# Shaping a minibinder against ribosomal protein uS11

The surface of uS11 covered by this binder is a set of β-strands bordered by loops, with a basic N-terminal segment to one side. The target is a protein of the small ribosomal subunit, and the binder is a 63-residue chain that lays two helices across it.

Target sequence: MARKTNTRKRRVKKNIESGIAHIRSTFNNTIVTITDTRGNAIGWSSAGALGFKGSKKSTPFAAQMAAETAAKSAIENGMKTLEVTVKGPGAGREAAIRSLQAAGLEVTAIVDVTPVPHNGCRPPKRRRV

Starting binder: GEEEEEEEQLEEWYNMIARQLEEVRRVKKKVEDEDDKENYEWIEERFERRLEELEEELEEVRQ

Backbone model:
């Protein structure tokens, strides 16, 4: 039995409707990067890139601004939903996530990938070999 | 014709991504914090991958 159907056009569109927001916090900065689902970058911002200085780079306000800026790029590319990965210590990480939502993006999942320190707040370091 | 229009669009995307990569590199030069440096390197790699894809697409359009 031959079934005659037209092959639907499958095009990679310029619009990237879903992706991943990578929120990375350090003691001195908050960095927000938005990628497509394949991990290719489409937009980014950081507190440092926005001109925040010193300890202000790690504040909730700086994180909010970085997330808002990165979200603008994603929205211009048609993004509707994103999954968030979060790494690092973070007074600003919740503020960044809320800012993504306030910009109009639907956050479908939040994954915390922060390493668990063995002796308090020491960041991961390469051990001596 | 249509190949010229596709090439122009690919070039526009390439330039947009290249400008963002240049900005990442500029900011990375000023960073002394090792964790920030690793994060900017990760971002740089993701933009470099996108540029490689666009270069391959441009070569295919130009034949």
């Amino acid at each position: 039995m031959a079934r005659k159907t037209n092959t639907r056009k499958r095009r990679v569109k310029k619009n990237i409707e879903s992706g991943i927001a990578h929120i990375r916090s350090t003691f001195n900065n908050t960095i927000v990067t938005i990628t497509d689902t394949r991990g290719n970058a489409i937009g980014w911002s950081s507190a440092g890139a926005l001109g925040f200085k010193g300890s202000k780079k790690s504040t909730p306000f700086a994180a909010q601004m970085a997330a808002e800026t990165a979200a603008k790029s994603a929205i211009e590319n048609g993004m509707k939903t994103l999954e968030v990965t979060v790494k690092g210590p973070g007074a600003g990480r919740e503020a960044a996530i809320r800012s993504l939502q306030a910009a109009g993006l639907e956050v479908t999942a939040i994954v915390d990938v922060t390493p668990v320190p063995h002796n308090g707040c020491r960041p991961p370091k390469r051990r001596r070999v | 014709g249509e190949e010229e229009e596709e090439e122009e669009q690919l070039e526009e995307w390439y330039n947009m991504i290249a400008r963002q990569l240049e900005e990442v590199r500029r900011v990375k030069k000023k960073v002394e914090d090792e964790d920030d440096k690793e994060n900017y390197e990760w971002i740089e790699e993701r933009f470099e991958r996108r540029l490689e894809e666009l270069e391959e697409e441009l070569e295919e359009v130009r034949q």

All structures and outcomes here are computed, not measured. Each mutant is built on and compared with the baseline, the top-scoring design up to that point. Changes always refer to the binder, and residues of uS11 are marked as the target's.

## The strand surface around target Trp44

The first mutant is Gln9Glu/Val24Ala/Ile43Ala. Gln9, on the first helix, only grazes target Lys14. Val24 on the same helix rests on target Trp44, while Ile43 on the second helix covers both that tryptophan and target Thr33. Predicted affinity is far lower, and no reliable complex emerges. Shortening two side chains around one indole ring probably strips away hydrophobic contact, though the three changes cannot be judged separately.

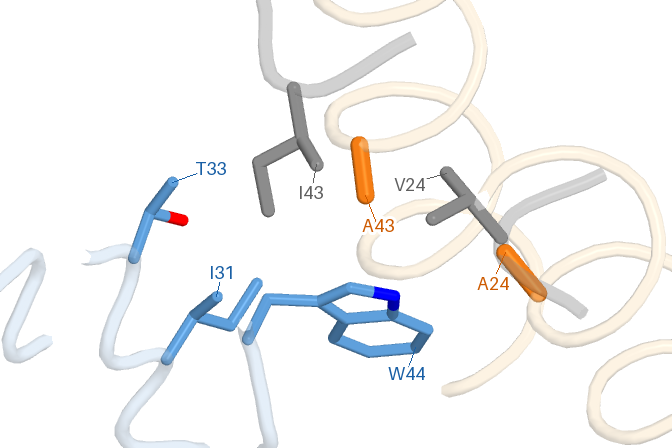
Ile43Ala and Val24Ala near target Ile31, Thr33 and Trp44, with old side chains in gray, new ones in orange and target residues in blue. Here and below, any dashes link polar atoms that lie close in one sampled model; some don't hold up in repeat predictions, and the text doesn't count them.

In Gln20Val/Asp36Thr/Tyr40Val, the first position lightly brushes target residues 42 to 44. On the second helix, Asp36 hydrogen-bonds to target Asn29, and Tyr40 bonds to target Asn29 and Ser46 while lying against target Ile31 and Trp44. This mutant scores far below the baseline and cannot be placed with confidence. Valine has neither the reach nor the hydroxyl of tyrosine, which makes position 40 a plausible source of the loss.

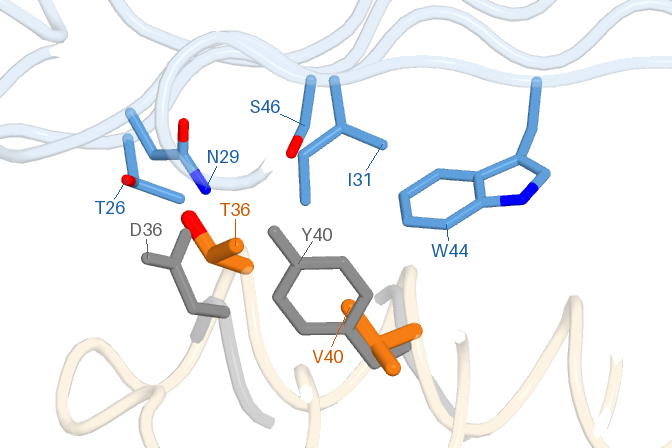
Tyr40Val and Asp36Thr, overlaid on the baseline pose, near target Asn29, Ile31, Trp44 and Ser46.

Arg46Gln alters a second-helix residue that skims target Gly39, Asn40 and Ala41. Predicted affinity is essentially unchanged, so the baseline stays. The glutamine settles against target Asn40 and Ala41, with a backbone-to-backbone hydrogen bond to the latter, and binder Met16 meets target Glu76. Arginine's charge seems dispensable in this pose.

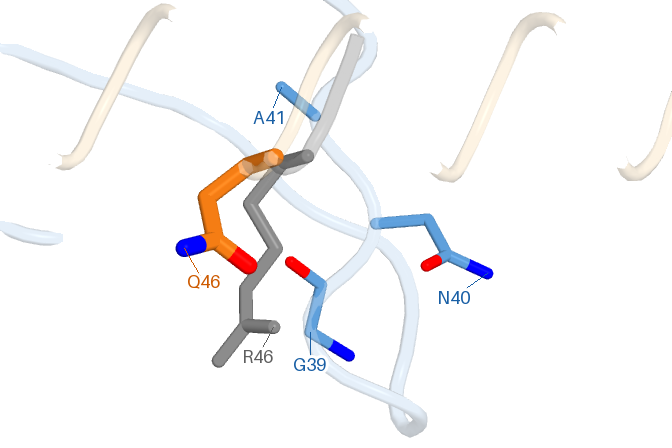
Arg46Gln beside target Gly39, Asn40 and Ala41.

Asp36Pro/Ile43Leu replaces both the aspartate bonded to target Asn29 and the isoleucine over target Thr33 and Trp44. Predicted binding is weaker, with the binder's position uncertain. Proline cannot supply the side-chain hydrogen bond and may disturb the helix, while leucine branches differently from isoleucine. Either could matter.

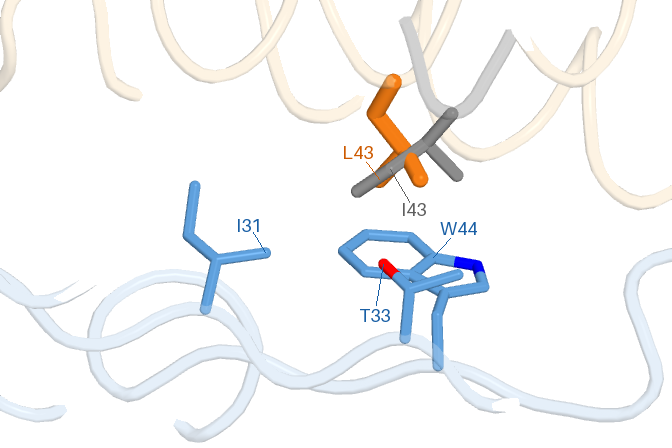
Ile43Leu near target Ile31, Thr33 and Trp44.

## Target His22 and the adjoining strands

Trp42Tyr swaps the second-helix ring that lies on target His22 and Thr33. Predicted affinity increases, and this mutant becomes the baseline. The tyrosine leans on target Arg24 and hydrogen-bonds to it. The whole pose also shifts: binder Trp13 and Ile17 reach target Asn40, Met16 reaches target Ile42, and Asn39 leaves target Ile31. The gain may owe as much to this repositioning as to the new bond.

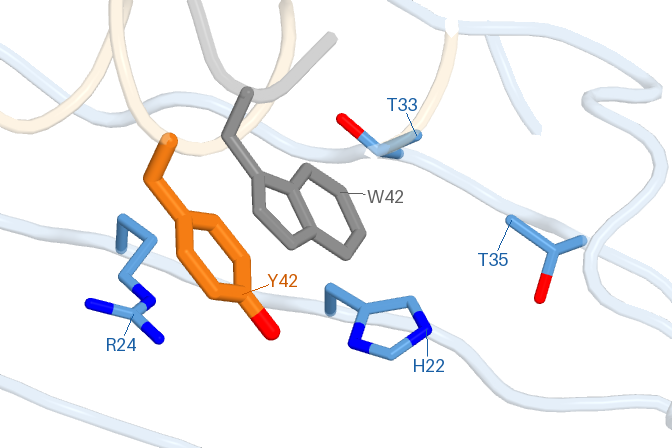
Trp42Tyr among target His22, Arg24, Thr33 and Thr35.

Both first-helix valines changed in Val24Ala/Val27Thr sit against target Trp44. The mutant is predicted to bind much more weakly, and its structure with the target is unreliable. One side chain becomes smaller and the other more polar, suggesting that this side of the indole needs nonpolar cover.

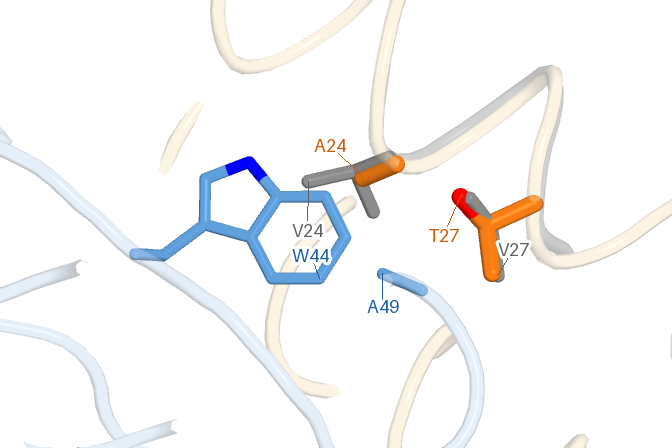
Val27Thr and Val24Ala beside target Trp44 and Ala49.

Next comes Gln9Trp/Arg46Ser. In the present pose, Gln9 just reaches target Lys13 and Arg46 hydrogen-bonds to target His22. The pair scores below the baseline, without a well-defined binding mode. Serine is probably too short to keep that bond, but the bulky tryptophan could also be responsible.

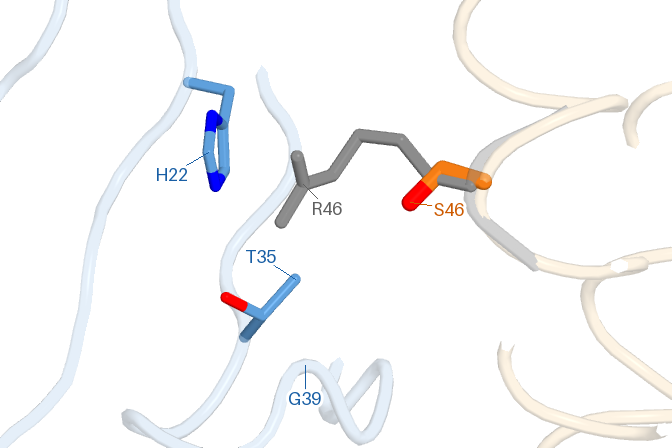
Arg46Ser, overlaid on the baseline pose, near target His22, Thr35 and Gly39.

## The target's N-terminal segment and Asn40 loop

Trp13Arg/Arg50Phe/Glu57Gln involves both helices. Trp13 lies against target Ile16 and Asn40, Arg50 touches target Gly39 and hydrogen-bonds to target Asn40, and Glu57 has no lasting contact. Predicted affinity is higher, and all three changes are carried forward.

The pose moves again. Arg13 stays against target Ile16 and hydrogen-bonds to target Asn77 and the backbone of target Lys13 and Lys14. Phe50 covers target Ile16 and Asn40, while Gln57 remains clear of the target. Binder Ile17 takes over from Met16 on target Ile42, and Gln20 trades its bond with the target Ala41 backbone for bonds with the target Ile42 backbone and Ser73. Arginine can donate hydrogen bonds to backbone carbonyls even in a basic region, and phenylalanine suits an exposed isoleucine, so either may contribute.

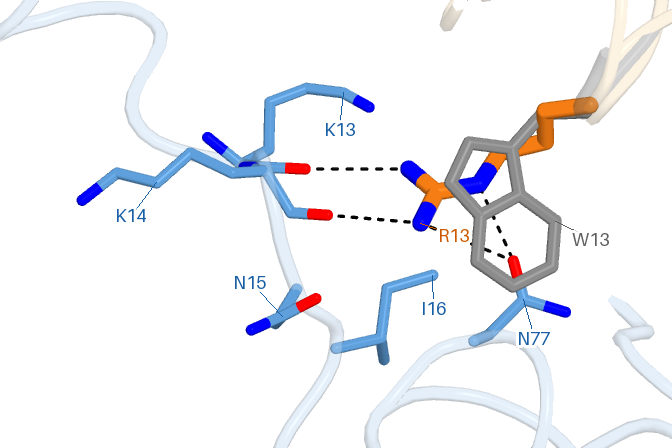
Trp13Arg, with the old binder overlaid on the new pose, near target Lys13, Lys14, Ile16 and Asn77.

Glu2Leu/Arg13Glu/Ile43Arg changes a residue with no stable contact, the arginine just introduced, and the isoleucine on target Thr33 and Trp44. Predicted affinity decreases sharply, and no dependable pose is found. Glutamate cannot stand in for arginine as a hydrogen-bond donor, however attractive the nearby target lysines look. Arginine at position 43 also puts a long, charged group into a close-fitting site.

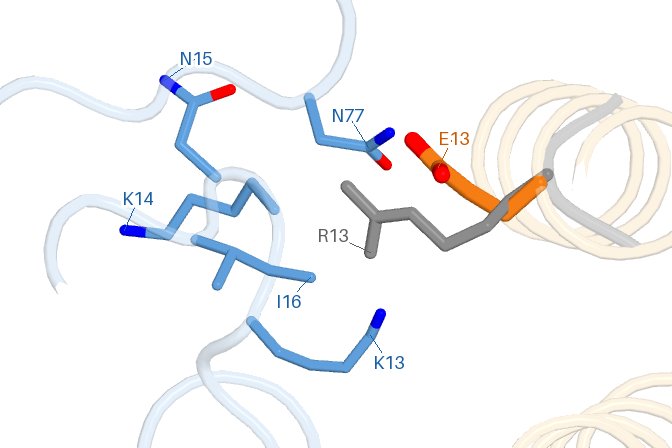
Arg13Glu, overlaid on the baseline pose, near target Lys13, Lys14, Ile16 and Asn77.

Phe47Trp enlarges a second-helix ring that lies along target Ala41, Ile42, Gly43 and Trp44. This single change scores far below the baseline and leaves the complex poorly defined. Phenylalanine probably fills the available space, with no room for a second ring.

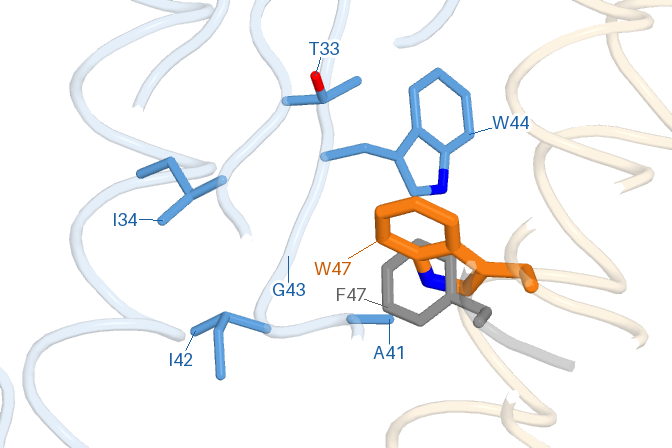
Phe47Trp against target Ala41, Ile42, Gly43 and Trp44.

Arg13Glu/Val24Ile/Phe50Trp affects the bonds to the target's N-terminal backbone, the contact with target Trp44, and the ring on target Ile16 and Asn40. Predicted binding is much weaker, again without a trustworthy structure. Glu13 has now appeared in two steep losses, but never alone, and crowding by the two larger side chains is also possible.

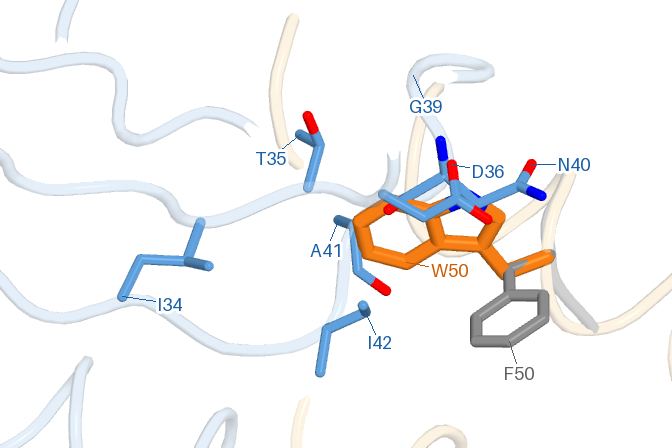
Phe50Trp, overlaid on the baseline pose, near target Gly39, Asn40, Ala41 and Ile42.

## The binder's N-terminus and aromatic contacts

In Glu3Arg/Tyr42Trp, neither original residue holds a steady contact, since Tyr42 no longer engages target Arg24 in the current pose. The mutant scores above the baseline and replaces it. Trp42 returns to target His22 and Thr33, Arg3 finds no regular partner, and binder Glu6 now meets target Arg11. The restored ring is the more obvious explanation, although Arg3 may act indirectly. Tyrosine was favored here earlier, so the preferred residue seems to depend on the rest of the design.

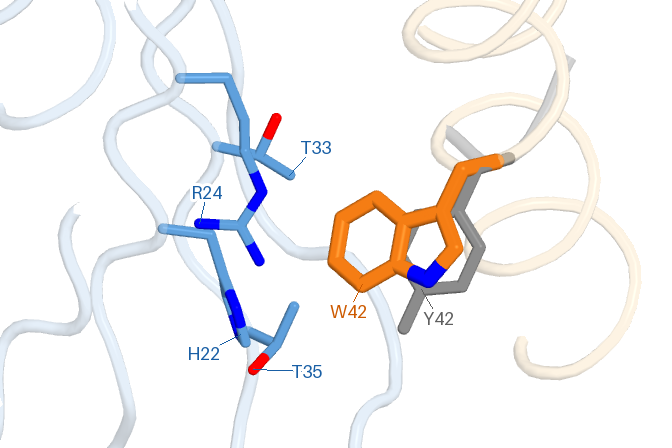
Tyr42Trp among target His22, Arg24, Thr33 and Thr35.

Glu6Leu removes a first-helix glutamate that forms a salt bridge with target Arg11 and touches target Val12. The mutant scores about level with the baseline and is not kept. Leucine rests on target Val12 and Lys14, so nonpolar contact may offset the salt bridge, or neither may count for much.

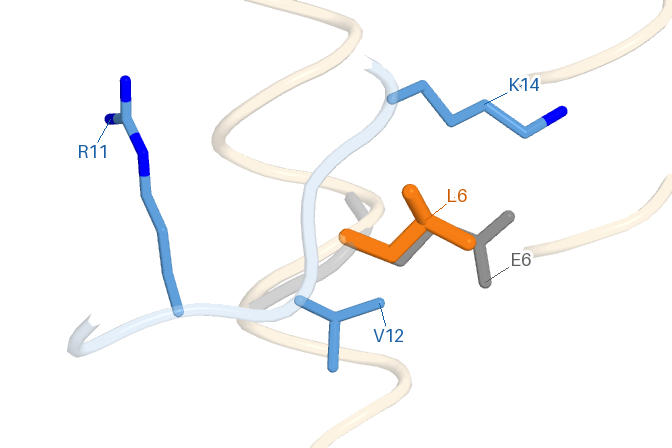
Glu6Leu near target Arg11, Val12 and Lys14.

Asn39Phe puts a ring on the second helix where asparagine meets target Arg24 and Ile31. Predicted affinity is lower. Phenylalanine touches the same residues, but binder Asp36 fits less closely against target Asn29 and Glu6 loses target Arg11. The extra bulk may nudge the binder out of place without gaining a partner.

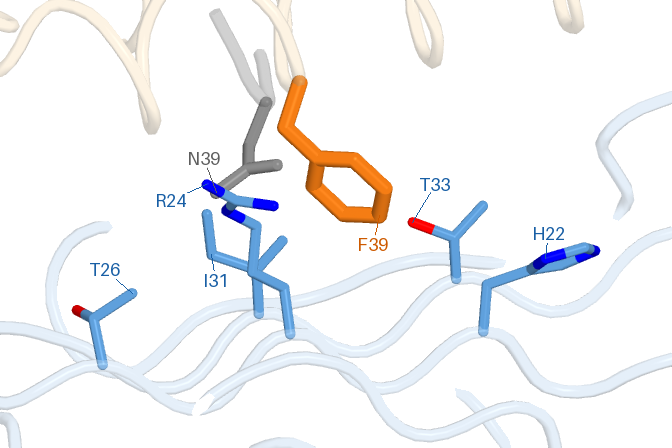
Asn39Phe near target Arg24, Thr26 and Ile31.

Gln20Arg/Phe47Tyr alters a glutamine bonded to the backbone of target Ile42 and Trp44, along with the ring spanning target residues 41 to 44. This mutant is predicted to bind far more weakly. Arg20 bonds to target Ser73 instead, while Tyr47 bonds to the target Ile42 backbone but loses target Gly43. Binder Glu23, Val27 and Glu6 also part from target Trp44, Ala49 and Arg11, respectively. The new hydrogen bonds apparently cannot make up for a poorer overall fit.

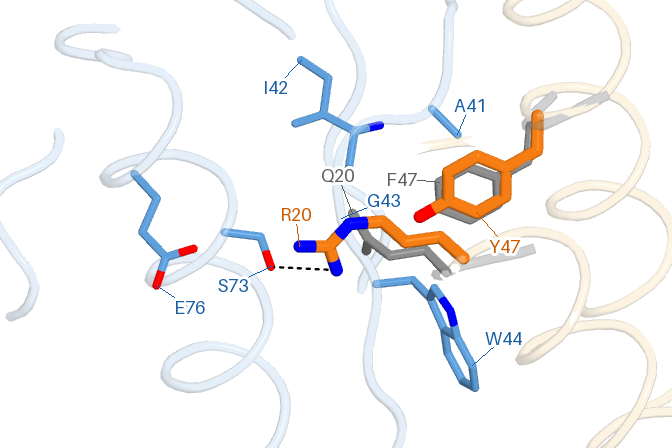
Phe47Tyr and Gln20Arg near target Ile42, Gly43, Trp44 and Ser73.

Trp42Phe shrinks the ring lying on target His22 and Thr33. Predicted affinity decreases. Phenylalanine makes no persistent contact, binder Glu6 loses its salt bridge, and binder Arg49 ends up near the like-charged target Arg38. In this pose, the larger indole seems necessary to reach the strand surface.

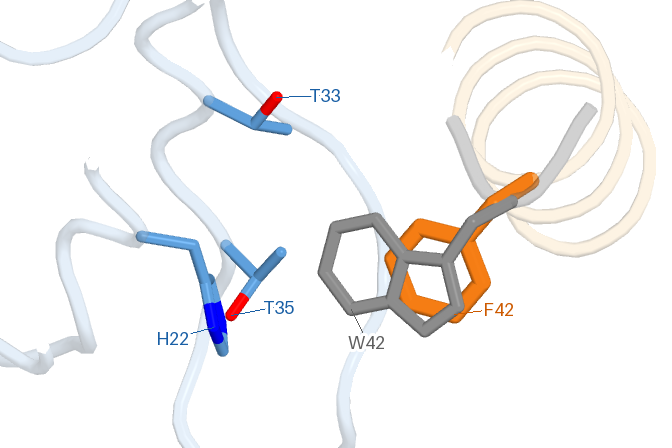
Trp42Phe near target His22, Thr33 and Thr35.

## Around target Thr33 and the interface rim

Asp35Glu/Ile43Thr changes an aspartate that currently has no steady partner and the isoleucine on target Thr33 and Trp44. Predicted binding is stronger, and both changes join the baseline. The longer Glu35 reaches target Thr26, while Thr43 keeps isoleucine's contacts and adds a hydrogen bond to target Thr33. Binder Gln20 now rests on target Trp44 instead of bonding to its backbone, Glu23 hydrogen-bonds to that tryptophan, Phe50 meets target Ile42, and Asn39 leaves target Ile31.

Threonine is β-branched like isoleucine, unlike the alanine, leucine and arginine tried here, and its hydroxyl has a partner. That may explain why it fits, though the gain could also come from Glu35.

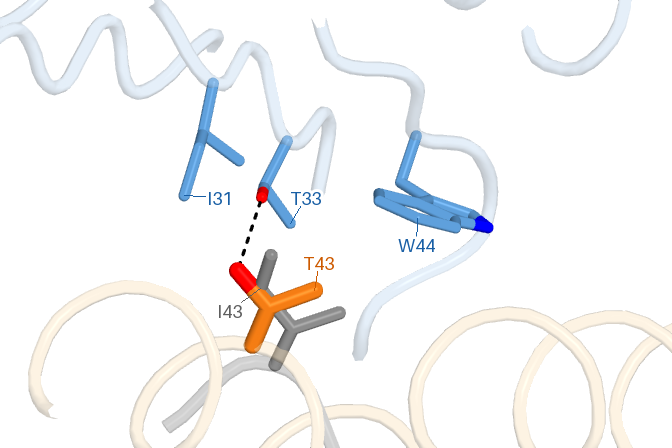
Ile43Thr near target Ile31, Thr33 and Trp44.

Glu23Trp/Trp42Ser/Arg46Trp replaces the glutamate bonded to target Trp44, the ring on target His22 and Thr33, and the arginine against target Ala41. Predicted affinity is much lower, and the binder has no convincing placement. Serine probably leaves a gap, as even phenylalanine falls short at position 42, and the added tryptophans may crowd their sites.

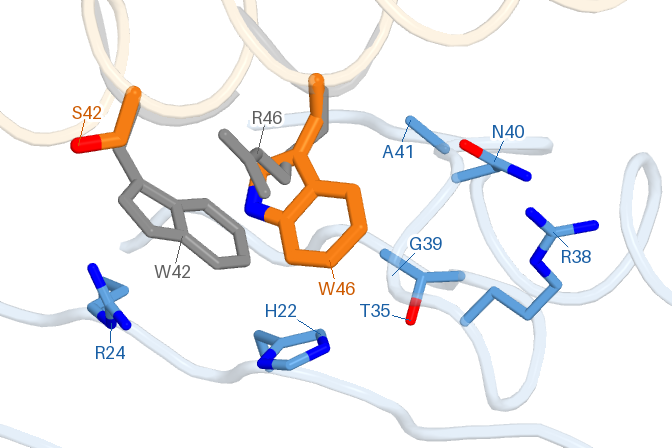
Arg46Trp and Trp42Ser, overlaid on the baseline pose, near target His22, Arg38, Asn40 and Ala41.

Gln9Met changes a first-helix residue in fleeting contact with target Arg11 and Lys13. Predicted affinity hardly moves, and the baseline is retained. Methionine lies against target Lys14, binder Arg13 and Leu54 meet target Val12, and Gln57 meets target Arg11. Extra contacts with this probably flexible segment appear to add little.

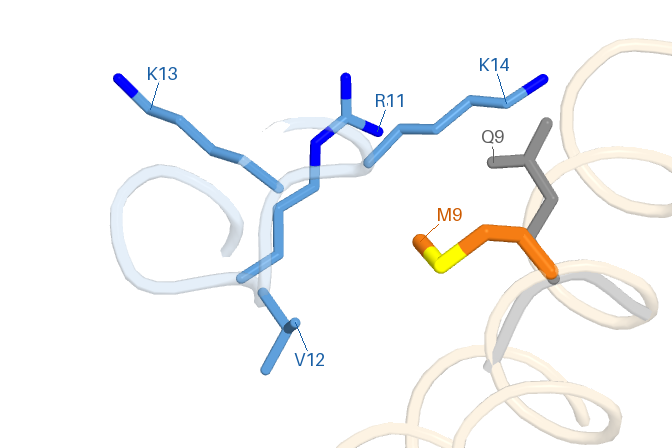
Gln9Met near target Arg11, Val12, Lys13 and Lys14.

## The interface as a whole

The best design is the baseline established by Asp35Glu/Ile43Thr. It differs from the start by Glu3Arg/Trp13Arg/Asp35Glu/Ile43Thr/Arg50Phe/Glu57Gln, with position 42 back at tryptophan. Its predicted affinity is far higher than the starting binder's, and its modelled interface is confident.

Final binder: GEREEEEEQLEERYNMIARQLEEVRRVKKKVEDEEDKENYEWTEERFERFLEELEEQLEEVRQ

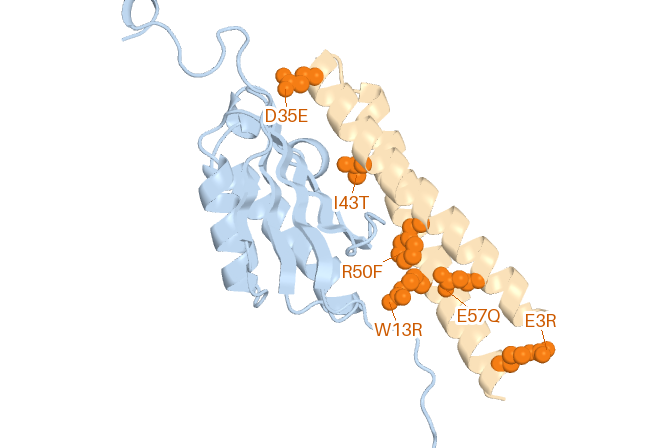
The final complex, with the target in pale blue, the binder in pale orange and side chains that differ from the start as orange spheres.

The predictions favor a binder that closely surrounds target Trp44. That means nonpolar valines at positions 24 and 27, phenylalanine at 47, tyrosine at 40, and a compact β-branched residue at 43, where threonine can also bond to target Thr33. In the final pose, target His22 and Thr33 suit tryptophan at position 42, and target Asn40 and Ile42 accommodate phenylalanine at 50.

Around this core, the favored polar residues have specific partners. Binder Arg13 bonds to the target Lys14 backbone and Asn77, Gln20 to the target Ile42 backbone, and Asp36 and Tyr40 to target Asn29. Many of these preferences rest on combined changes and are less certain than those at positions 42 and 47.

The predictions argue against stripping the cover from target Trp44, enlarging the ring at 47, adding a ring at 39, shrinking Trp42 in this pose, or making position 13 acidic simply because the target is basic. Positions 6 and 9 tolerate leucine and methionine, respectively, but neither brings a predicted gain.